Learning minibinder design against Geob_0921

The target is the nucleotide-binding protein Geob_0921 from Geotalea daltonii: MPSFDIVSKVDMQEVDNAVNQAVKEIAQRYDFKGSKSEVTLEKDAIKVLTEDDFRLKAIIDILQSKFIKRGISAKALQYGKVENASGSMVRQVIDVQQGVSKEKGKEINNVIKETKLKVQSQIQDDQVRVTGKNIDDLQQVIQLLKGKDLGLDLQFVNFRQ

The starting design is a helical minibinder of 65 residues: SEEEKARRAERLYRAMERLVERARRVLRALEEIGGPEAEALAEELRRRMFDLYRAYWRRMEEILQ

The predicted pose of the binder on its target:
Amino acid sequence: MPSFDIVSKVDMQEVDNAVNQAVKEIAQRYDFKGSKSEVTLEKDAIKVLTEDDFRLKAIIDILQSKFIKRGISAKALQYGKVENASGSMVRQVIDVQQGVSKEKGKEINNVIKETKLKVQSQIQDDQVRVTGKNIDDLQQVIQLLKGKDLGLDLQFVNFRQ
Amino acid sequence: SEEEKARRAERLYRAMERLVERARRVLRALEEIGGPEAEALAEELRRRMFDLYRAYWRRMEEILQ
Repeated sequence: MPSFDIVSKVDMQEVDNAVNQAVKEIAQRYDFKGSKSEVTLEKDAIKVLTEDDFRLKAIIDILQSKFIKRGISAKALQYGKVENASGSMVRQVIDVQQGVSKEKGKEINNVIKETKLKVQSQIQDDQVRVTGKNIDDLQQVIQLLKGKDLGLDLQFVNFRQ
Repeated sequence: SEEEKARRAERLYRAMERLVERARRVLRALEEIGGPEAEALAEELRRRMFDLYRAYWRRMEEILQ
């Protein structure tokens, strides 16, 4: 039966490379002279610690530049709240959305169900498989999902007839 | 000269650091007052300070070129 997979793949080595480039730039900028700013990648979370909201925004701008240069989709990144930290510092966590979570998979299934197209969707680990007899229905699902803001960078792969 | 660039950069850096510290004090005072009016003023101050910080960095880059 015709099918395809919905995935959200992020190259975590490129995320790490972007973080390392941002750290290098921060170390060279005059306005971070004497700063105790930290940018670290721990698993799928980028943790930023700095002295104030204004330096924080500058660090985020640097990171976003490196993400763009390395082709990391903005949709793969979830920016947490800016929070106060000890020592009058501020912090922010950026979560990298690797794979399709169970919650996002359920949301995708609901969107597909609302189409009333004759297709089935099934969560399989970190992806969603969509199956249907009619290839045009599958293409309609793809176009619908491309037009929805699900907060995730989706790729449509493994097409079979 | 390199010495003149360094003195200009240091003066600008210190001036901006003082402005940021003063803005943070105002933001803390607005947080203590609380309520929708104080929150709106705090948001406006943050936005203006973000713009100023970016302009300051552009000027710093020009000095240090």

The target site combines a helical stretch (D53, F54, R55, K57 and A58) with loop residues (R29, Y30, D31, K33, E51, D52 and S88). The starting design, our first parent sequence, has no reliable placement on the target. Every structure and binding effect described here is computed rather than measured.

Q: Is the W57E mutant, altered in the binder's second helix, predicted to bind better than the parent sequence, worse, or the same?

A: Worse. A large aromatic side chain gives way to an acid, but neither design settles into a dependable pose, so contacts cannot explain the result. The parent sequence stays.

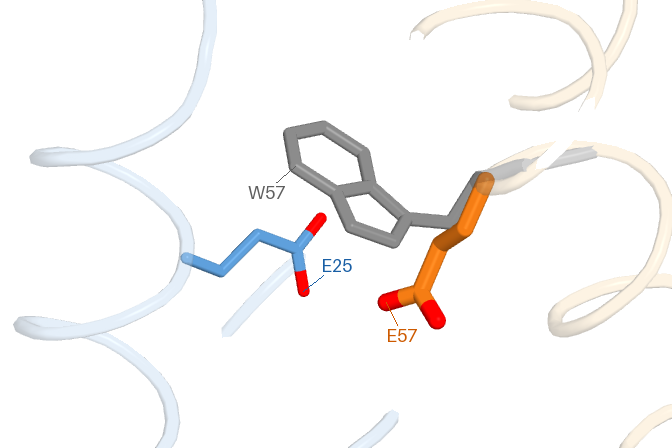
W57E near target E25, with the old binder laid onto the new pose, the old side chain gray, the new one orange and the target residue blue. Dashes in these pictures mark polar contacts in a single prediction; the discussion ignores those that don't recur across predictions.

Q: Do V20I and W57E together cost us anything in binding?

A: No, they bring a large predicted gain, and both carry forward. The binder now has a defined pose. I20, in its first helix, rests against target D52 and F54, while E57 forms a salt bridge with target R29 despite lying near the like charge of D31. Only V20I separates this mutant from the previous one, so it makes the difference here, perhaps because its extra carbon improves the fit against F54.

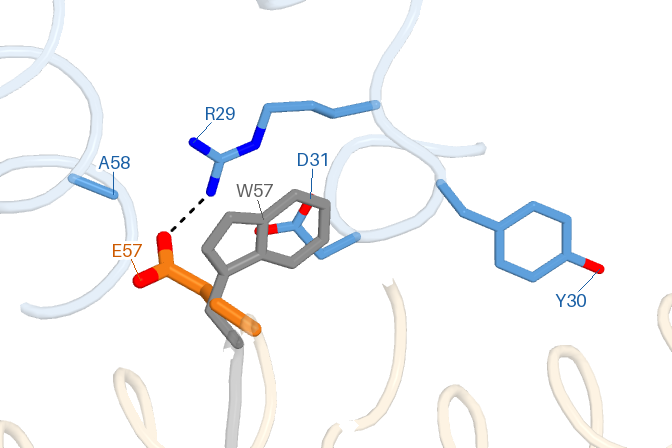
W57E with target R29, Y30, D31 and A58.

Q: What would you predict for complex formation with Y13H and Y53H?

A: It is predicted to be disfavoured, and neither is kept. Binder Y13 lies against target Y30, D31 and K33 and hydrogen bonds to the K33 backbone. The smaller histidine bonds to the Y30 backbone instead and stops packing against that residue. Binder position 53 touches target F54 either way. Elsewhere, binder E10 loses its bond to target Y30, and binder R24 lets go of target E51 and D52. The two substitutions cannot be separated here.

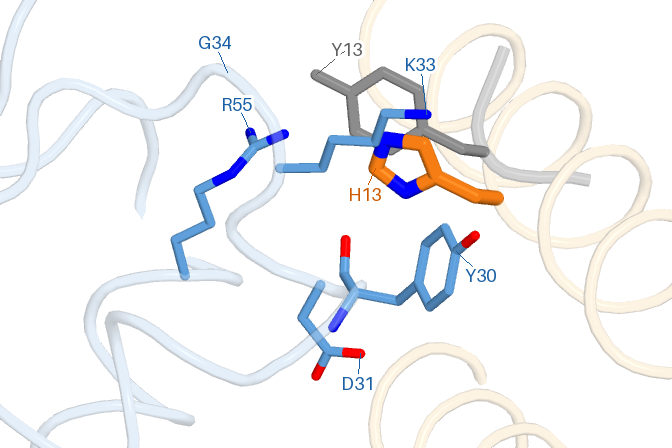
Y13H with target Y30, D31 and K33.

Q: Could R24K with L64Y cost the binder some of its grip?

A: Yes, the modelled grip loosens, so the parent sequence stands. Binder R24 hydrogen bonds to the backbones of target E51 and S88 and touches D52, whereas lysine keeps only the E51 bond. Binder Y64 adds a hydrogen bond to target Y30, which leucine only leans on, but binder E10 loses its bond to Y30 and Y13 its packing there. The larger ring may disturb that cluster.

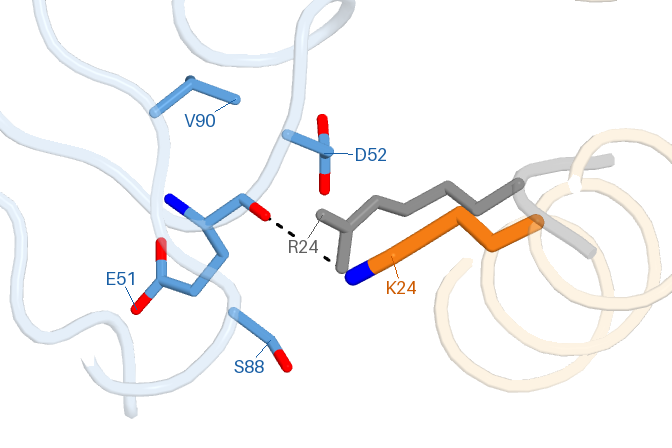
R24K with target E51, D52 and S88.

Q: Should R46H and Y56H go into the affinity-maturation round?

A: No, they probably undermine predicted binding and are left out. The salt bridge from binder R46 to target D53 becomes a hydrogen bond, with packing against D53 and F54. Binder H56 only grazes target D31, where tyrosine sits snugly. Binder R54 gains contacts with target K57 and A58, but binder F50 comes away from target D53 and F54, which may outweigh that gain.

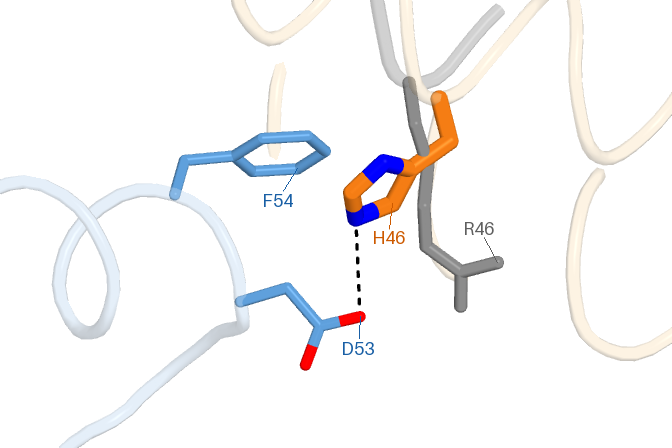
R46H with target D53 and F54.

Q: Is the mutant with A9V and E57Y better than the parent sequence, worse, or the same?

A: Far worse, by prediction, and it is discarded. In the parent sequence, binder A9 tucks against target Y30 and E57 pairs with target R29. The mutant has no reliable pose. Crowding by valine or the exchange of acid for tyrosine could contribute, but neither is isolated.

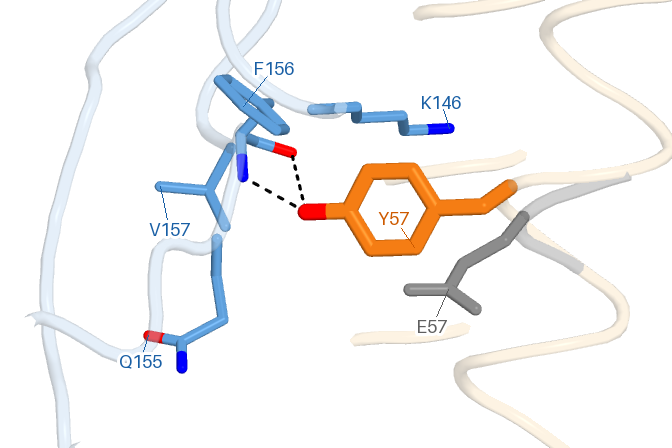
E57Y with target K146, Q155, F156 and V157, the old binder laid onto the new pose.

Q: Does E57K cost us anything in binding?

A: Yes, much of the predicted binding is lost, along with any clear placement. Lysine puts a positive charge where glutamate pairs with target R29, plausibly turning attraction into repulsion. Binder E57 stays.

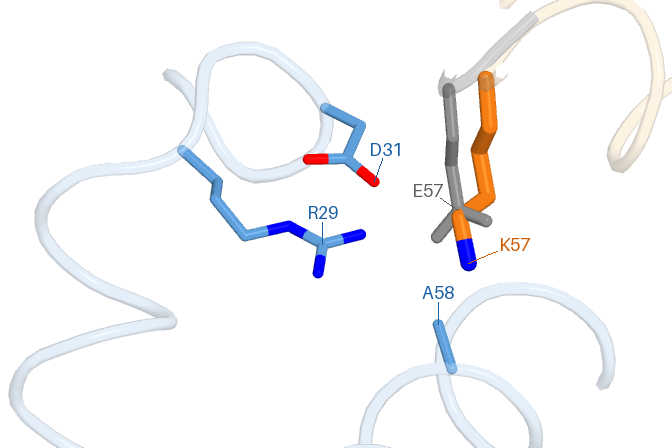
E57K with target R29, D31 and A58.

Q: How would E57R affect complex formation?

A: It is predicted to be strongly disfavoured, so E57 stays again. The salt bridge to target R29 goes, and no trustworthy pose emerges. Target D31 might seem a partner for a positive side chain, but both basic substitutions suggest that R29 matters more here.

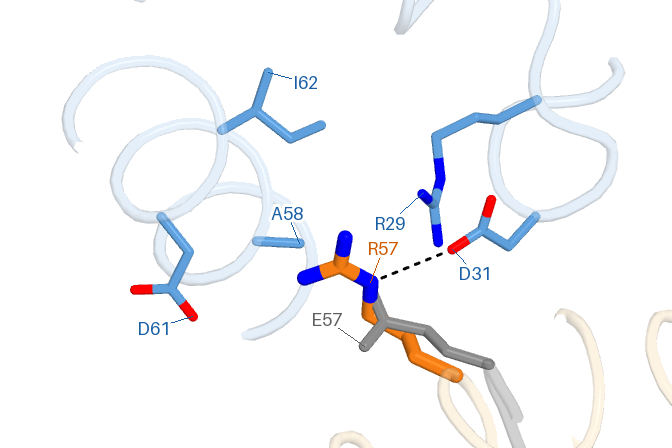
E57R with target R29, D31, A58 and D61.

Q: Could F50R cost the binder some of its grip?

A: Yes, the computed grip loosens greatly, and the substitution is dropped. Binder F50 lies across D53, F54 and K57 of the target helix, while the mutant cannot be placed with confidence. Arginine removes the ring and may bring an unwelcome positive charge toward target K57.

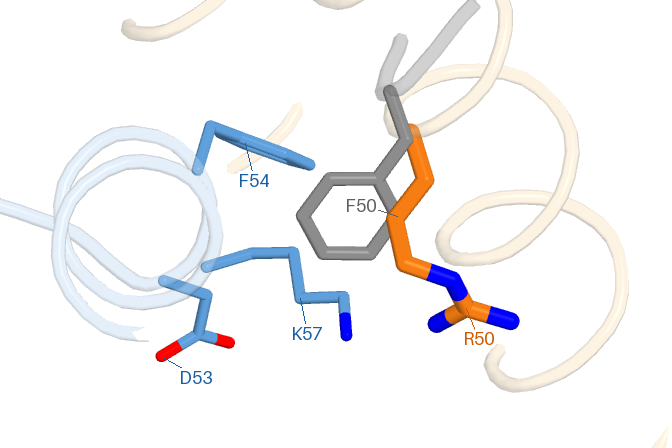
F50R with target D53, F54 and K57.

Q: Should A6E and F50Y go into the affinity-maturation round?

A: Yes, they boost predicted binding, and both join the parent sequence. Binder Y50 covers target D53, F54 and K57 just as phenylalanine does, and binder position 6 only brushes target Y30 before and after. These unchanged contacts do not explain the gain or show which substitution supplies it.

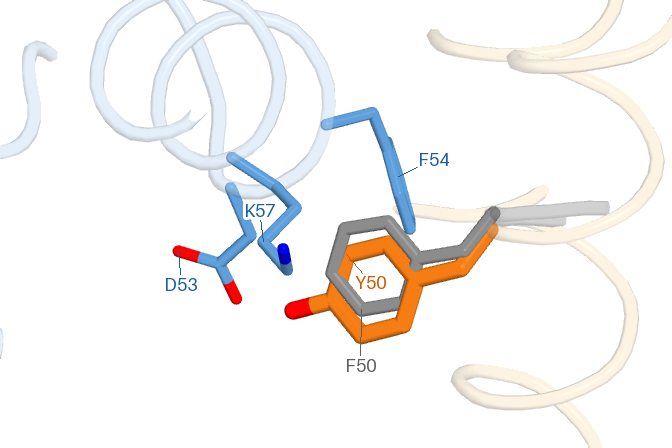
F50Y with target D53, F54 and K57.

Q: With E6A and E57W, is binding better, worse, or the same?

A: It is predicted to be about the same, so the parent sequence remains. Binder position 6 still hardly reaches target Y30. Binder W57 trades the salt bridge with target R29 for packing against it, and binder A23 and Y53 gain contacts with target F54 and D31, respectively. Tryptophan often lies favourably against arginine, which may offset the lost charge pair.

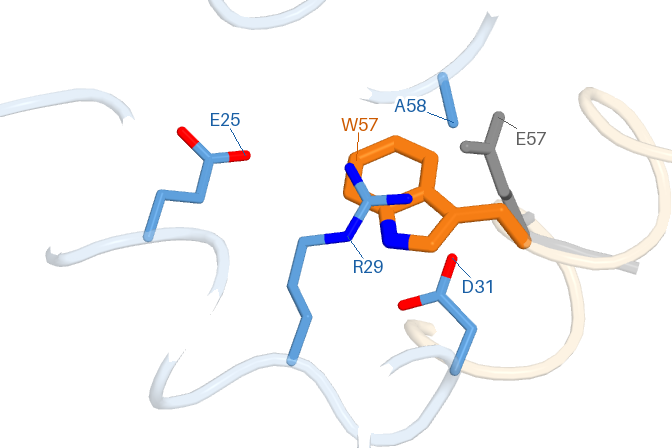
E57W with target E25, R29, D31 and A58.

Q: Do Y50V and E57W cost us anything in binding?

A: Yes, the predicted loss is large, and neither is kept. No dependable pose replaces the one with binder Y50 on the target helix and E57 at target R29. Since W57 is tolerated in the previous mutant, suspicion falls on valine, which may be too short to span target D53, F54 and K57.

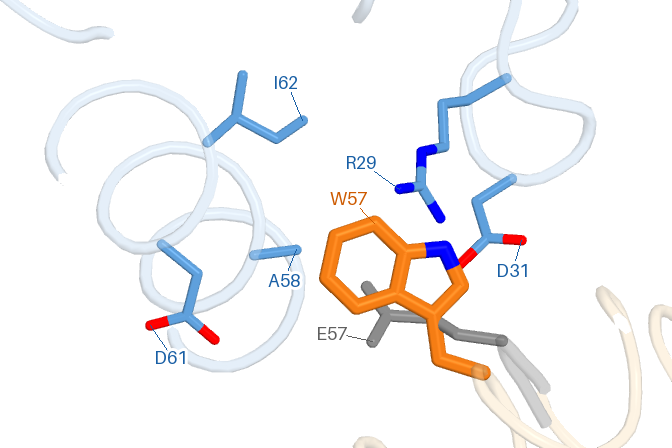
E57W with target R29, D31, A58 and D61.

Q: What do you expect Y53Q and L64V to do to complex formation?

A: It is predicted to be heavily disfavoured, and the pair is set aside. In the parent sequence, binder Y53 links loop and helix, hydrogen bonding to target D31 while touching F54, R55 and A58. Binder L64 meets target Y30. Both replacements are smaller and the pose becomes uncertain, so lost packing at either position could be responsible.

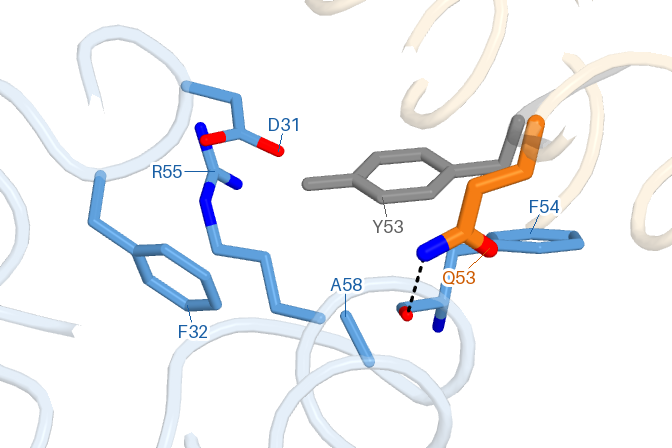
Y53Q with target D31, F54, R55 and A58.

Q: Could R24K alone cost the binder some of its grip?

A: No, the predicted grip tightens, and K24 carries forward. Lysine keeps arginine's bond to the target E51 backbone and its contact with D52, but gives up the bond to S88. The contacts offer no clear reason for the gain. The earlier loss with R24K and L64Y may therefore reflect L64Y, although the parent sequence has also changed.

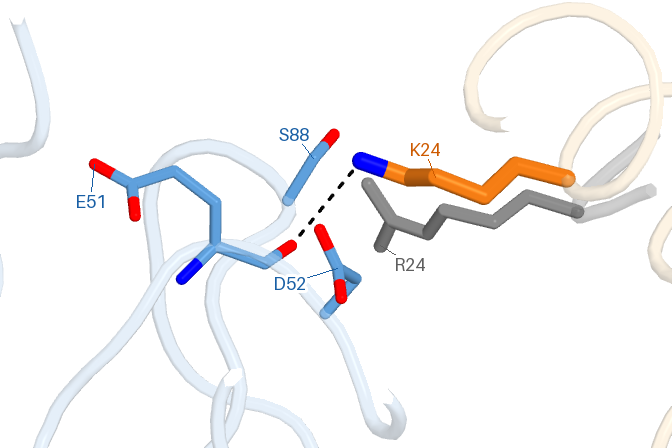
R24K with target E51, D52 and S88.

Q: Should Y13H and M60F go into the affinity-maturation round?

A: They are optional, as predicted binding is about the same, and they are not adopted. Binder H13 keeps the contact with target Y30 and the K33 backbone bond, but no longer packs against D31 or K33. Binder F60 reaches target D31 as well as methionine's partner, Y30. Other changes may balance out: binder E6 gains a salt bridge to target K33, for example, while K24 releases target E51 and D52.

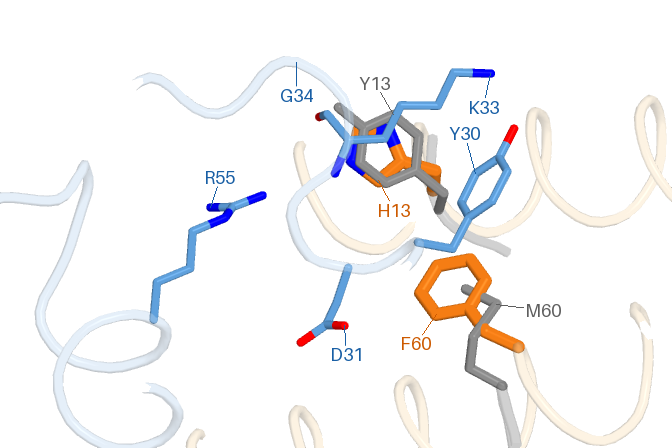
Y13H and M60F with target Y30, D31 and K33.

Q: Is the Y50R mutant better than the parent sequence, worse, or the same?

A: Slightly worse in predicted binding, so Y50 stays. Arginine merely skims target F54 and K57, whereas tyrosine rests on both and on D53. A ring again seems preferable, though the penalty is much milder than for F50R, perhaps because this parent sequence better absorbs the change.

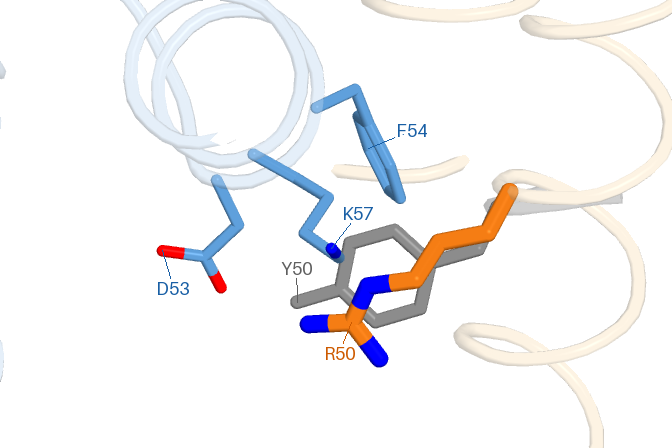
Y50R with target D53, F54 and K57.

Q: Do Y13F and Y53D cost us anything in binding?

A: Yes, computed binding falls sharply, and both are dropped. The mutant has no convincing pose. Y13F removes the hydroxyl from a residue that bonds to the target K33 backbone. Y53D removes a ring from target F54 and A58 and puts an acid where tyrosine bonds to the acidic D31. The second looks more disruptive, but neither is tested alone.

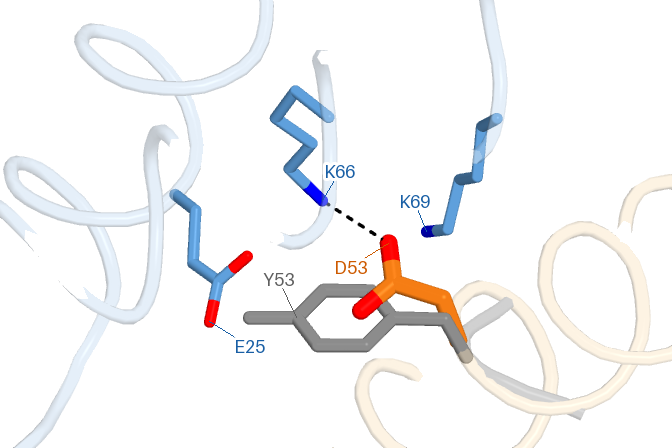
Y53D with target E25, K66 and K69, the old binder laid onto the new pose.

Q: What is your prediction for complex formation with Y13H and E57W?

A: It is predicted to be essentially unaffected, and the parent sequence is retained. Binder H13 touches target Y30 and D31 but loses K33, which gains a salt bridge from binder E6. Binder W57 gives up the charge pair with target R29 and spreads over R29, Y30 and D31. With H13 tolerated twice, Y53H becomes the likelier cause of the loss when those two are paired, though the backgrounds differ.

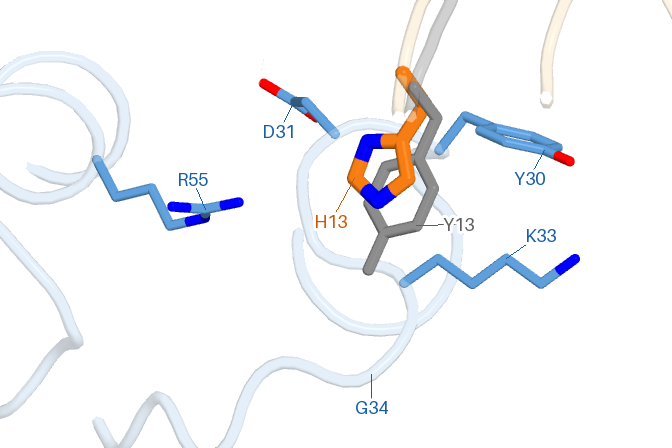
Y13H with target Y30, D31 and K33.

The best design overall carries A6E, V20I, R24K, F50Y and W57E. It is predicted to bind far better than the start, with moderate confidence in its interface.

Its sequence is: SEEEKERRAERLYRAMERLIERAKRVLRALEEIGGPEAEALAEELRRRMYDLYRAYERRMEEILQ

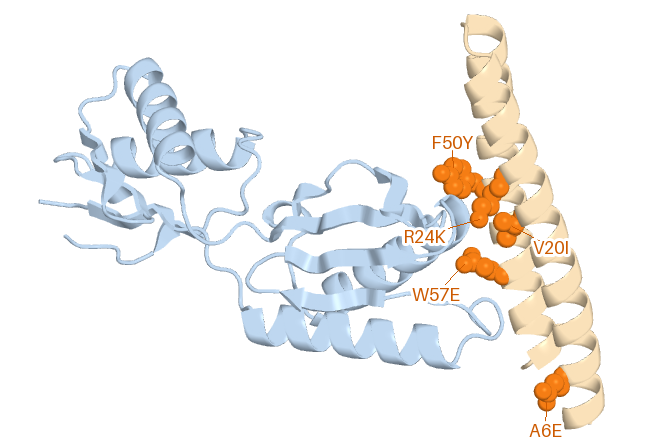
The final complex, with the target pale blue, the binder pale orange and the side chains that differ from the start as orange spheres.

The predictions favour a binder that packs around two target aromatics, F54 and Y30. On the F54 side, they favour isoleucine at binder position 20, an aromatic ring at 50 and tyrosine at 53, which also bonds to target D31. Target Y30 is surrounded by binder A9, E10, Y13, M60 and L64, with histidine at 13 and phenylalanine at 60 tolerated in some combinations.

Around this packing, the best model pairs binder E10, E17 and R46 with target K33, R55 and D53, respectively, though none of these pairs is tested alone. Lysine is preferred to arginine at binder position 24, beside target E51 and D52. Binder position 57 can meet target R29 with glutamate or, in mutants carrying I20 and Y50, tryptophan.

The predictions argue against a positive charge at binder position 57 and against giving up the ring at 50. On the weaker evidence of paired substitutions, they also discourage replacing Y53 or L64, combining A9V with E57Y, and probably placing histidines at 46 and 56.